# A nanobody interface on a LytTR family transcriptional regulator

The starting design is a nanobody (VHH) modelled against a LytTR family transcriptional regulator from Eubacteriales.

Target sequence: MKLRIEKGTEYTETEIIIHCLEVDERLNSLIAQIRMYDLTIPVKKEGRNYVLSTDSLYYFESVEEKTFAYQKAEVYECSLRLYELEERLAGTAFTRVGKACVLNTAVVEGVRPMLGGRLEALLENGERIVVSRHYVPAFKMKFGLGEREDV

Starting nanobody: QVQLQESGGGLVMTGGSLRLSCAVSGRTSSINAVAWFRQAPGKEREFVSGMKFKGGITYSADSVKDRFTISRDKTKNTVYLQMNSLKPEDTAVYYCAAMEVTVADVDDWLEVMDYWGQGTQVTVSS

Predicted starting complex, target first:
């Protein structure tokens, strides 16, 4: 892959152009990460407001009408509901993995099957997240497992 | 290998309180959540309250959320269930359980728990 950067005062905004024969799974993953670069999520912790880049976020969880945003080690409260997060993160590596969880598939190192048609996703920080049966097909497509028929 | 030991069960009058303890030993660093379940005679085991260690986030069944409080003492590797305003319908064997996963839908917790205690009887009388 060649990277060319052209600087000049004539460029009023940053533009990314990808020349390729076709958009394969590897290139799709890169495009999803590029889209996450410009997305930020407002959060709160200990009375302070923060704006976090979505590429630093691992997952969101809804618990008793509150939404929490998780980084590698930190937890924040988020004012957005999960359905709002799904809309805002559409086209990114984020996907719903449970009734109460939206996971960034870009931070998933690997998966293994669990009972009842579930998957366990191992994250880069060592956390393990259960992908509920209903969400497994969509998760597999985003994670890049491709289509595989189970027996 | 993780072992769970419940204690604190017993007989209590309606309106009374009990505090259950769950001591966690062994490879405790692999545990990311602890929950209490209960099983009344002739009924299925049901979720009561749980705690995800990252962030200290707690979960409670609607039937107990105003009366039961889960807490943790990290130095003792012990999780507590404070049960207040007890009712006869709270009578059950209470089980402590632990899982290595960090997040799962609460509806899935019963099936994804890796370790279970032996149970402690709670009896609420009139």
């Amino acid at each position: 892959m060649k990277l060319r950067i052209e600087k000049g005062t004539e460029y009023t905004e940053t533009e990314i152009i990808i020349h390729c024969l076709e958009v394969d799974e590897r290139l799709n993953s890169l495009i999803a990460q590029i889209r996450m670069y410009d997305l930020t999520i407002p959060v709160k912790k200990e009375g302070r407001n923060y704006v976090l880049s979505t590429d630093s976020l691992y997952y969101f969880e809804s618990v008793e009408e509150k939404t929490f945003a998780y980084q590698k080690a930190e937890v924040y409260e988020c004012s957005l509901r999960l359905y709002e997060l799904e809309e805002r993160l559409a086209g990114t590596a984020f996907t719903r993995v449970g009734k109460a969880c939206v996971l960034n598939t870009a931070v998933v190192e690997g998966v293994r099957p669990m009972l009842g048609g579930r998957l366990e996703a191992l994250l880069e920080n060592g956390e393990r997240i259960v992908v509920s049966r209903h969400y497994v097909p969509a998760f597999k497509m985003k994670f890049g497992l491709g289509e595989r028929e189970d027996v | 290998q993780v072992q769970l030991q419940e204690s604190g069960g017993g007989l209590v009058m309606t309106g009374g309180s009990l505090r259950l303890s769950c001591a966690v030993s062994g490879r405790t660093s692999s545990i990311n959540a602890v929950a209490w379940f209960r099983q009344a005679p002739g009924k299925e085991r049901e979720f009561v309250s749980g705690m995800k260690f990252k962030g200290g986030i707690t979960y409670s069944a609607d039937s107990v959320k105003d009366r039961f409080t889960i807490s943790r003492d990290k130095t003792k590797n012990t999780v507590y269930l404070q049960m207040n305003s007890l009712k006869p319908e709270d009578t059950a064997v209470y089980y402590c359980a632990a899982m290595e996963v960090t997040v799962a839908d609460v509806d899935d917790w019963l099936e994804v728990m890796d370790y279970w205690g032996q149970g402690t009887q709670v009896t609420v009388s009139s």

Numbering is sequential along each chain. Nanobody CDR2 lies across the strands bearing target E61, V63, F68 and Y70. CDR3 pairs its backbone with target R128 and V130, while its acidic side chains meet target K99, R118 and R128. All structures and outcomes here are computational predictions, assessed at the interface rather than measured. Each round mutates the best design so far and is compared with it.

## Charged contacts in CDR3 and CDR2

Round 1 combines D105R, D108Q and E111D, and predicted affinity falls sharply. Originally, nanobody D105 and D108 hydrogen-bond to target S132, and D108 and E111 form salt bridges with target R118. The mutant cannot be placed reliably, so its contacts are unknown, but removing negative charge and adding arginine probably suits this basic patch poorly.

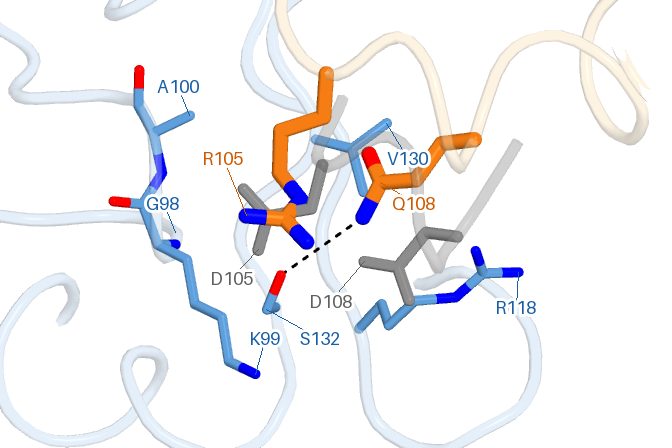
D105R and D108Q near target K99, R118 and S132, with old side chains gray, new ones orange and target residues blue. Only one of the repeated predictions is pictured each time, with dashes for its possible hydrogen bonds; the text follows the consensus of the predictions, so the two can differ.

In round 2, K54I is expected to reduce affinity. The lysine lies along target Y70, A73 and V75, hydrogen-bonds to the backbone of Q71 and K72, and pairs with E127. Isoleucine keeps only nonpolar contact with A73 and V75, suggesting that the charged tip matters.

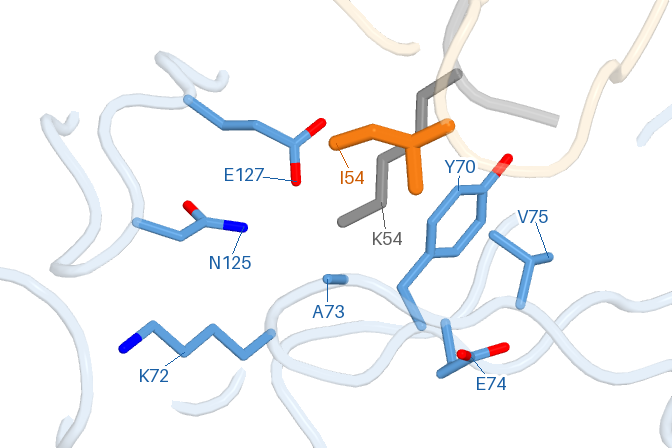
K54I among target Y70, A73, V75 and E127.

Round 3, K52R, leaves predicted affinity about the same. Arginine preserves the lysine's contacts with target Y59, E61 and Y70. An added salt bridge to target E127 brings no evident benefit, and lysine stays.

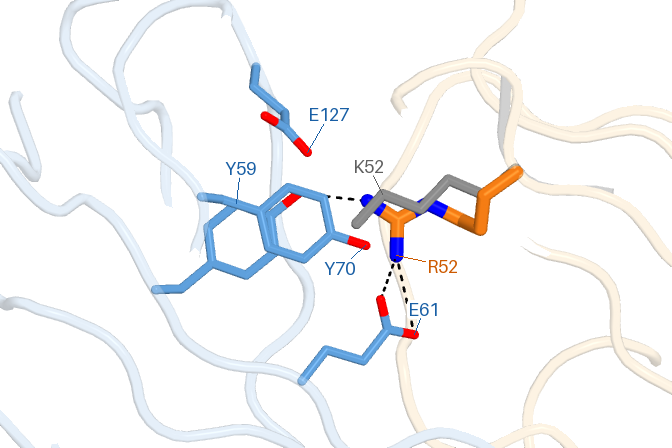
K52R beside target Y59, E61, Y70 and E127.

## The far end of CDR3 and accompanying sites

With I57L, D108S and V112F, round 4 ranks far worse. Nanobody L57 keeps target F68 but loses V63, S108 gives up target R118 and S132, and F112 reaches target V130 as well as M114. The lost salt bridge to R118 is a plausible cause, although it is not isolated.

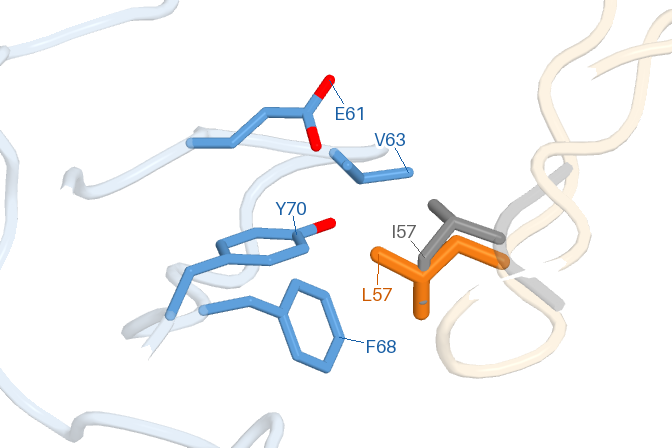
I57L near target V63 and F68.

Predicted affinity decreases with V112S in round 5. Valine rests against target M114, whereas the small, polar serine only grazes target R128. The salt bridge from nanobody E100 to that arginine also disappears.

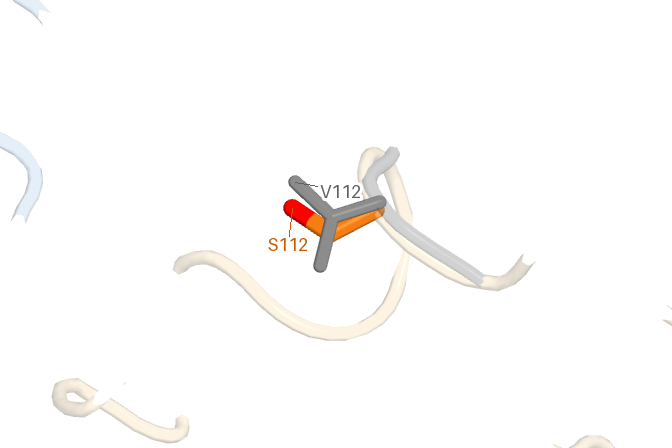
V112S, with the old nanobody laid onto the new pose and no target residue close enough to be drawn.

Predicted affinity increases with V112L in round 6. Leucine contacts target V130 in place of M114, while nanobody D108 loses its hydrogen bond to target S132. A longer nonpolar side chain may fit this surface better, though the contacts alone do not explain the gain. V112L is carried forward.

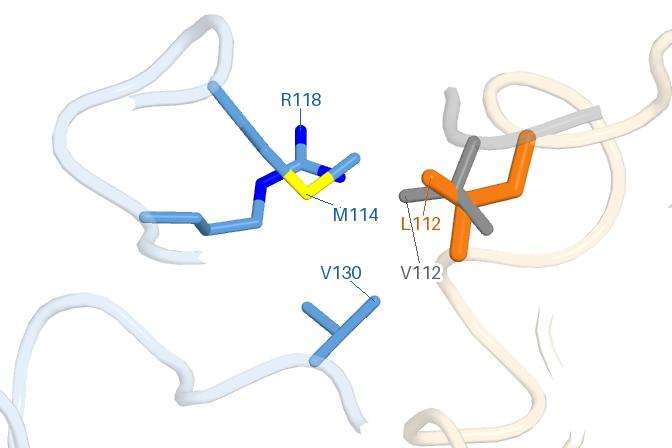
V112L near target M114, R118 and V130.

## The CDR3 strand and its flanking contacts

Round 7 introduces T102R, D108T and E111Q, which together are expected to hurt greatly. Nanobody R102 trades threonine's contact with target E127 for target Y59, E61 and Y70, while nanobody K52 loses its hold on target Y59 and Y70. Neither T108 nor Q111 retains a salt bridge to target R118. Both competition with K52 and the lost acids may contribute.

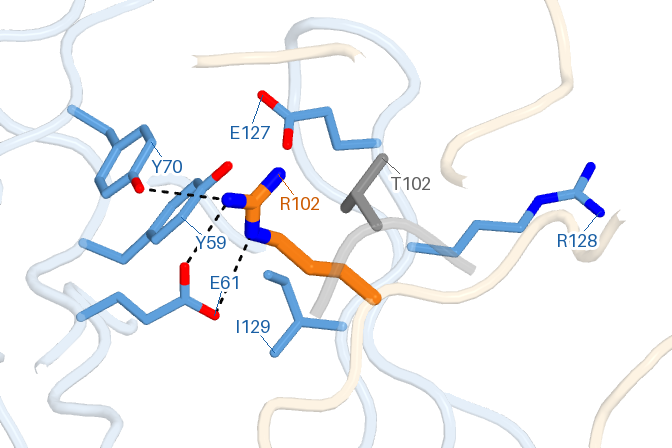
T102R among target Y59, E61, Y70 and E127.

Round 8, with V103I, E111F and L112E, ranks worse. Nanobody I103 keeps the valine's contacts and adds target E61. Nanobody E112 leaves target V130 to pair with R118, but F111 finds no stable partner and D108 loses its own bridge to that arginine. The relocated acid apparently does not replace the earlier arrangement.

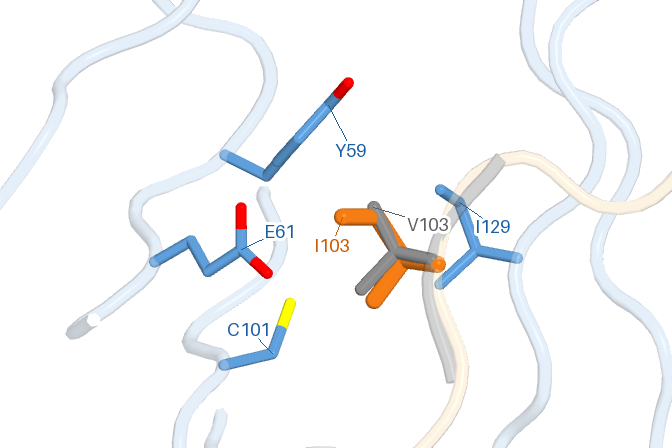
V103I beside target Y59, E61, C101 and I129.

In round 9, D107E makes little difference to predicted affinity and is not kept. Either acid forms a salt bridge with target K99, so this site seems to tolerate both lengths.

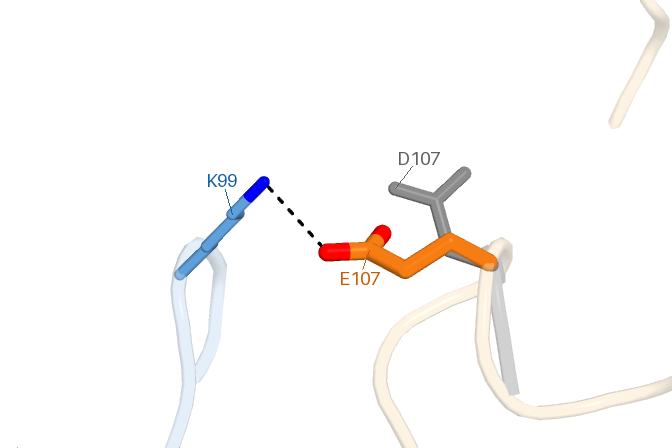
D107E beside target K99.

Round 10 brings K54S, A104G and L112F, and predicted affinity decreases steeply. Serine hydrogen-bonds to target E127 but lacks the rest of the lysine's network, and glycine loses alanine's contact with target V130. Phenylalanine spreads over target M114, R118 and V130, evidently without rescuing the combination.

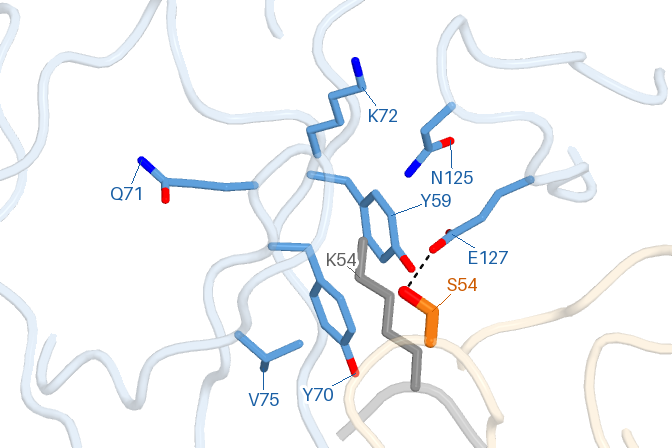
K54S near target Y70, Q71, K72 and E127.

Round 11 brings N32S, T102I and A104T, and predicted affinity rises. Nanobody I102 gives up threonine's hydrogen bond to target E127, but gains contact with target Y59 and I129 and pairs its backbone with V130 as well as R128. Position 104 shifts from target V130 to E61 and C101, while position 32 has no stable target contact before or after. A closer nonpolar fit along the strand may explain the gain, but no single mutation can be credited. All three are carried forward.

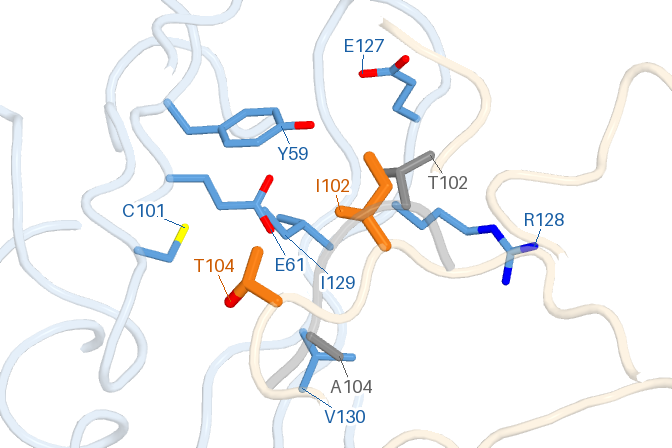
T102I and A104T among target Y59, E61, C101, R128, I129 and V130.

In round 12, K54W, V101R and D105M are expected to reduce affinity greatly. Tryptophan still covers target Y70, A73 and V75 but loses the salt bridge to E127. Arginine abandons valine's contacts with target I129 and V130, and methionine touches target K99 without aspartate's charge pairing. Any of these losses could contribute.

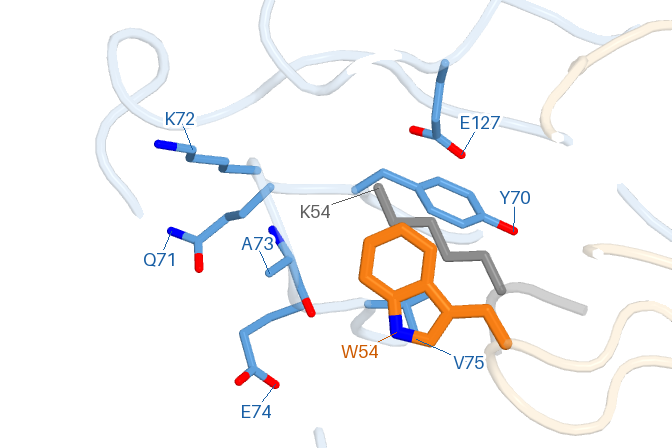
K54W beside target Y70, A73, E74, V75 and E127.

## CDR2 and the surface around target V63 and F68

Round 13, I57V, ranks about the same, so isoleucine stays. Both side chains lie against target V63 and F68, which suggests that the smaller branched residue is sufficient.

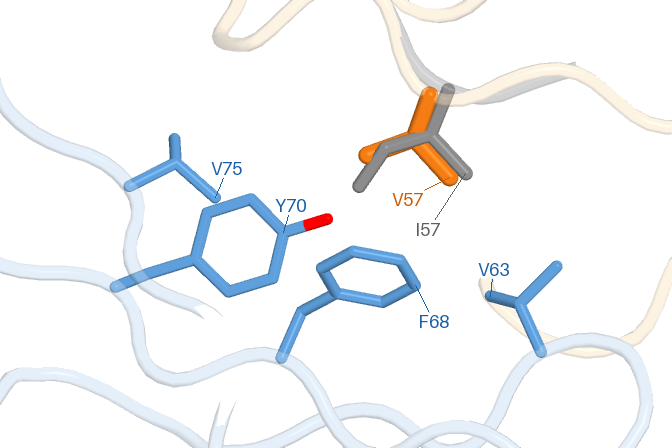
I57V near target V63 and F68.

K54G, in round 14, is expected to hurt. Glycine only brushes target Y70 and V75, and the lysine's bonds to target Q71, K72 and E127 vanish. As with isoleucine, losing this polar network is the likely cost.

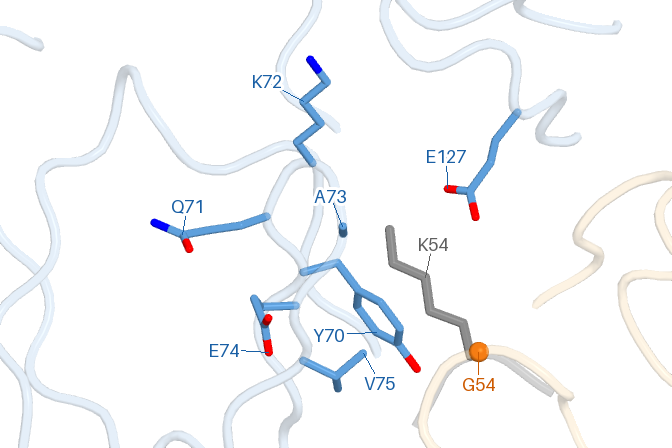
K54G near target Y70, Q71, K72, V75 and E127.

Round 15 combines G55A, I57S and V101T, and predicted affinity falls. Nanobody A55 gains contact with target F68, Y70 and V75, S57 keeps target V63 and F68, and T101 exchanges target V130 for a hydrogen bond to E120. Meanwhile, nanobody K52 loses target Y59 and Y70, and K54 loses target Q71. Disturbing these lysines, or placing polar groups on nonpolar surfaces, may outweigh the gains.

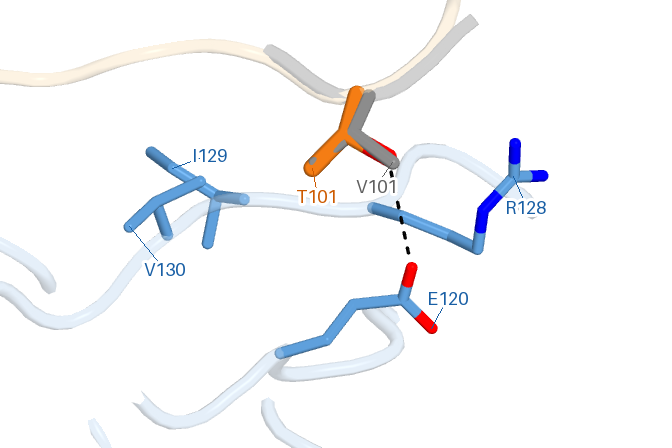
V101T among target E120, R128, I129 and V130.

With nanobody Y59W in round 16, predicted affinity is essentially unchanged. Tryptophan stays against target V63 and replaces tyrosine's hydrogen bond to E61 with contact to E64. The trade appears even, and the mutation is not kept.

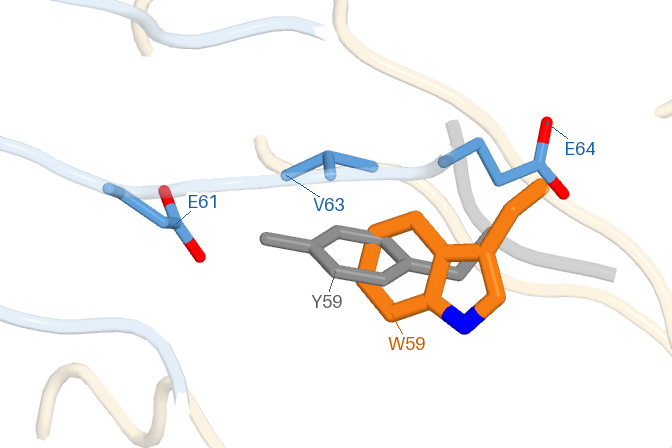
Nanobody Y59W beside target E61, V63 and E64.

Round 17, with I57L, Y59R and E100D, ranks about level with the best design so far and does not replace it. Leucine again loses target V63, and the shorter D100 no longer bridges to target R128. Nanobody R59 turns the hydrogen bond with target E61 into a salt bridge, which may offset these losses.

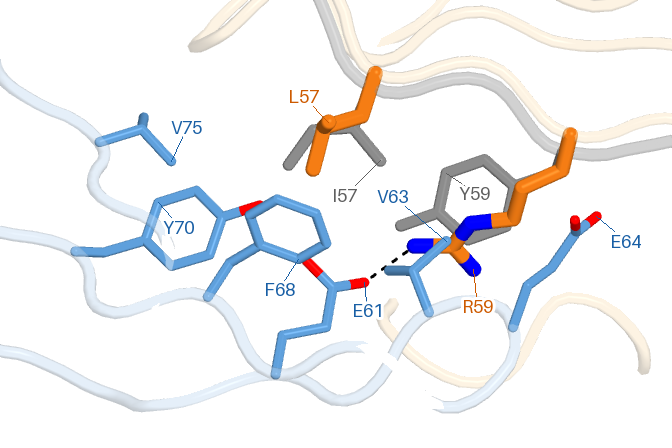
Nanobody I57L and Y59R near target E61, V63 and F68.

## The whole interface

The best design overall comes from round 11 and carries N32S, T102I, A104T and V112L. It ranks far better than the start, and its interface is predicted with confidence.

Final nanobody: QVQLQESGGGLVMTGGSLRLSCAVSGRTSSISAVAWFRQAPGKEREFVSGMKFKGGITYSADSVKDRFTISRDKTKNTVYLQMNSLKPEDTAVYYCAAMEVIVTDVDDWLELMDYWGQGTQVTVSS

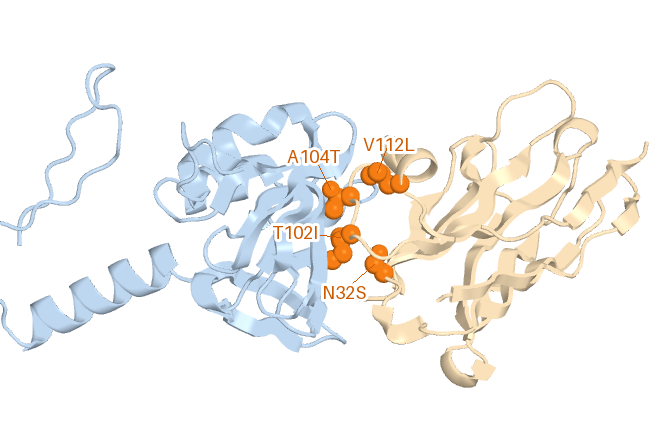
The final complex, with the target pale blue, the nanobody pale orange and side chains that differ from the start as orange spheres.

The predictions favor a CDR3 that pairs its backbone with target R128 and V130 and covers that strand with nonpolar V101 and I102, with T104 against target E61 and C101. At nanobody position 112, leucine is preferred to valine, and valine to serine, although leucine's partner varies and is target R118 in the final model. Around this core, the favored design keeps its acids: E100 for target R128, D105 and D107 for target K99, and D108 and E111 for target R118. Glutamate serves about as well at 107.

In CDR2, the predictions favor lysine at 54, reaching target E127 and the Q71–K72 backbone, and lysine or arginine at 52, facing target E61. Nanobody position 57 accepts isoleucine or valine, and 59 accepts tyrosine or tryptophan. The changes to avoid are replacing K54, putting a polar residue at 112, and stripping the acids that face target K99 and R118, though the evidence on those acids comes only from combined mutations.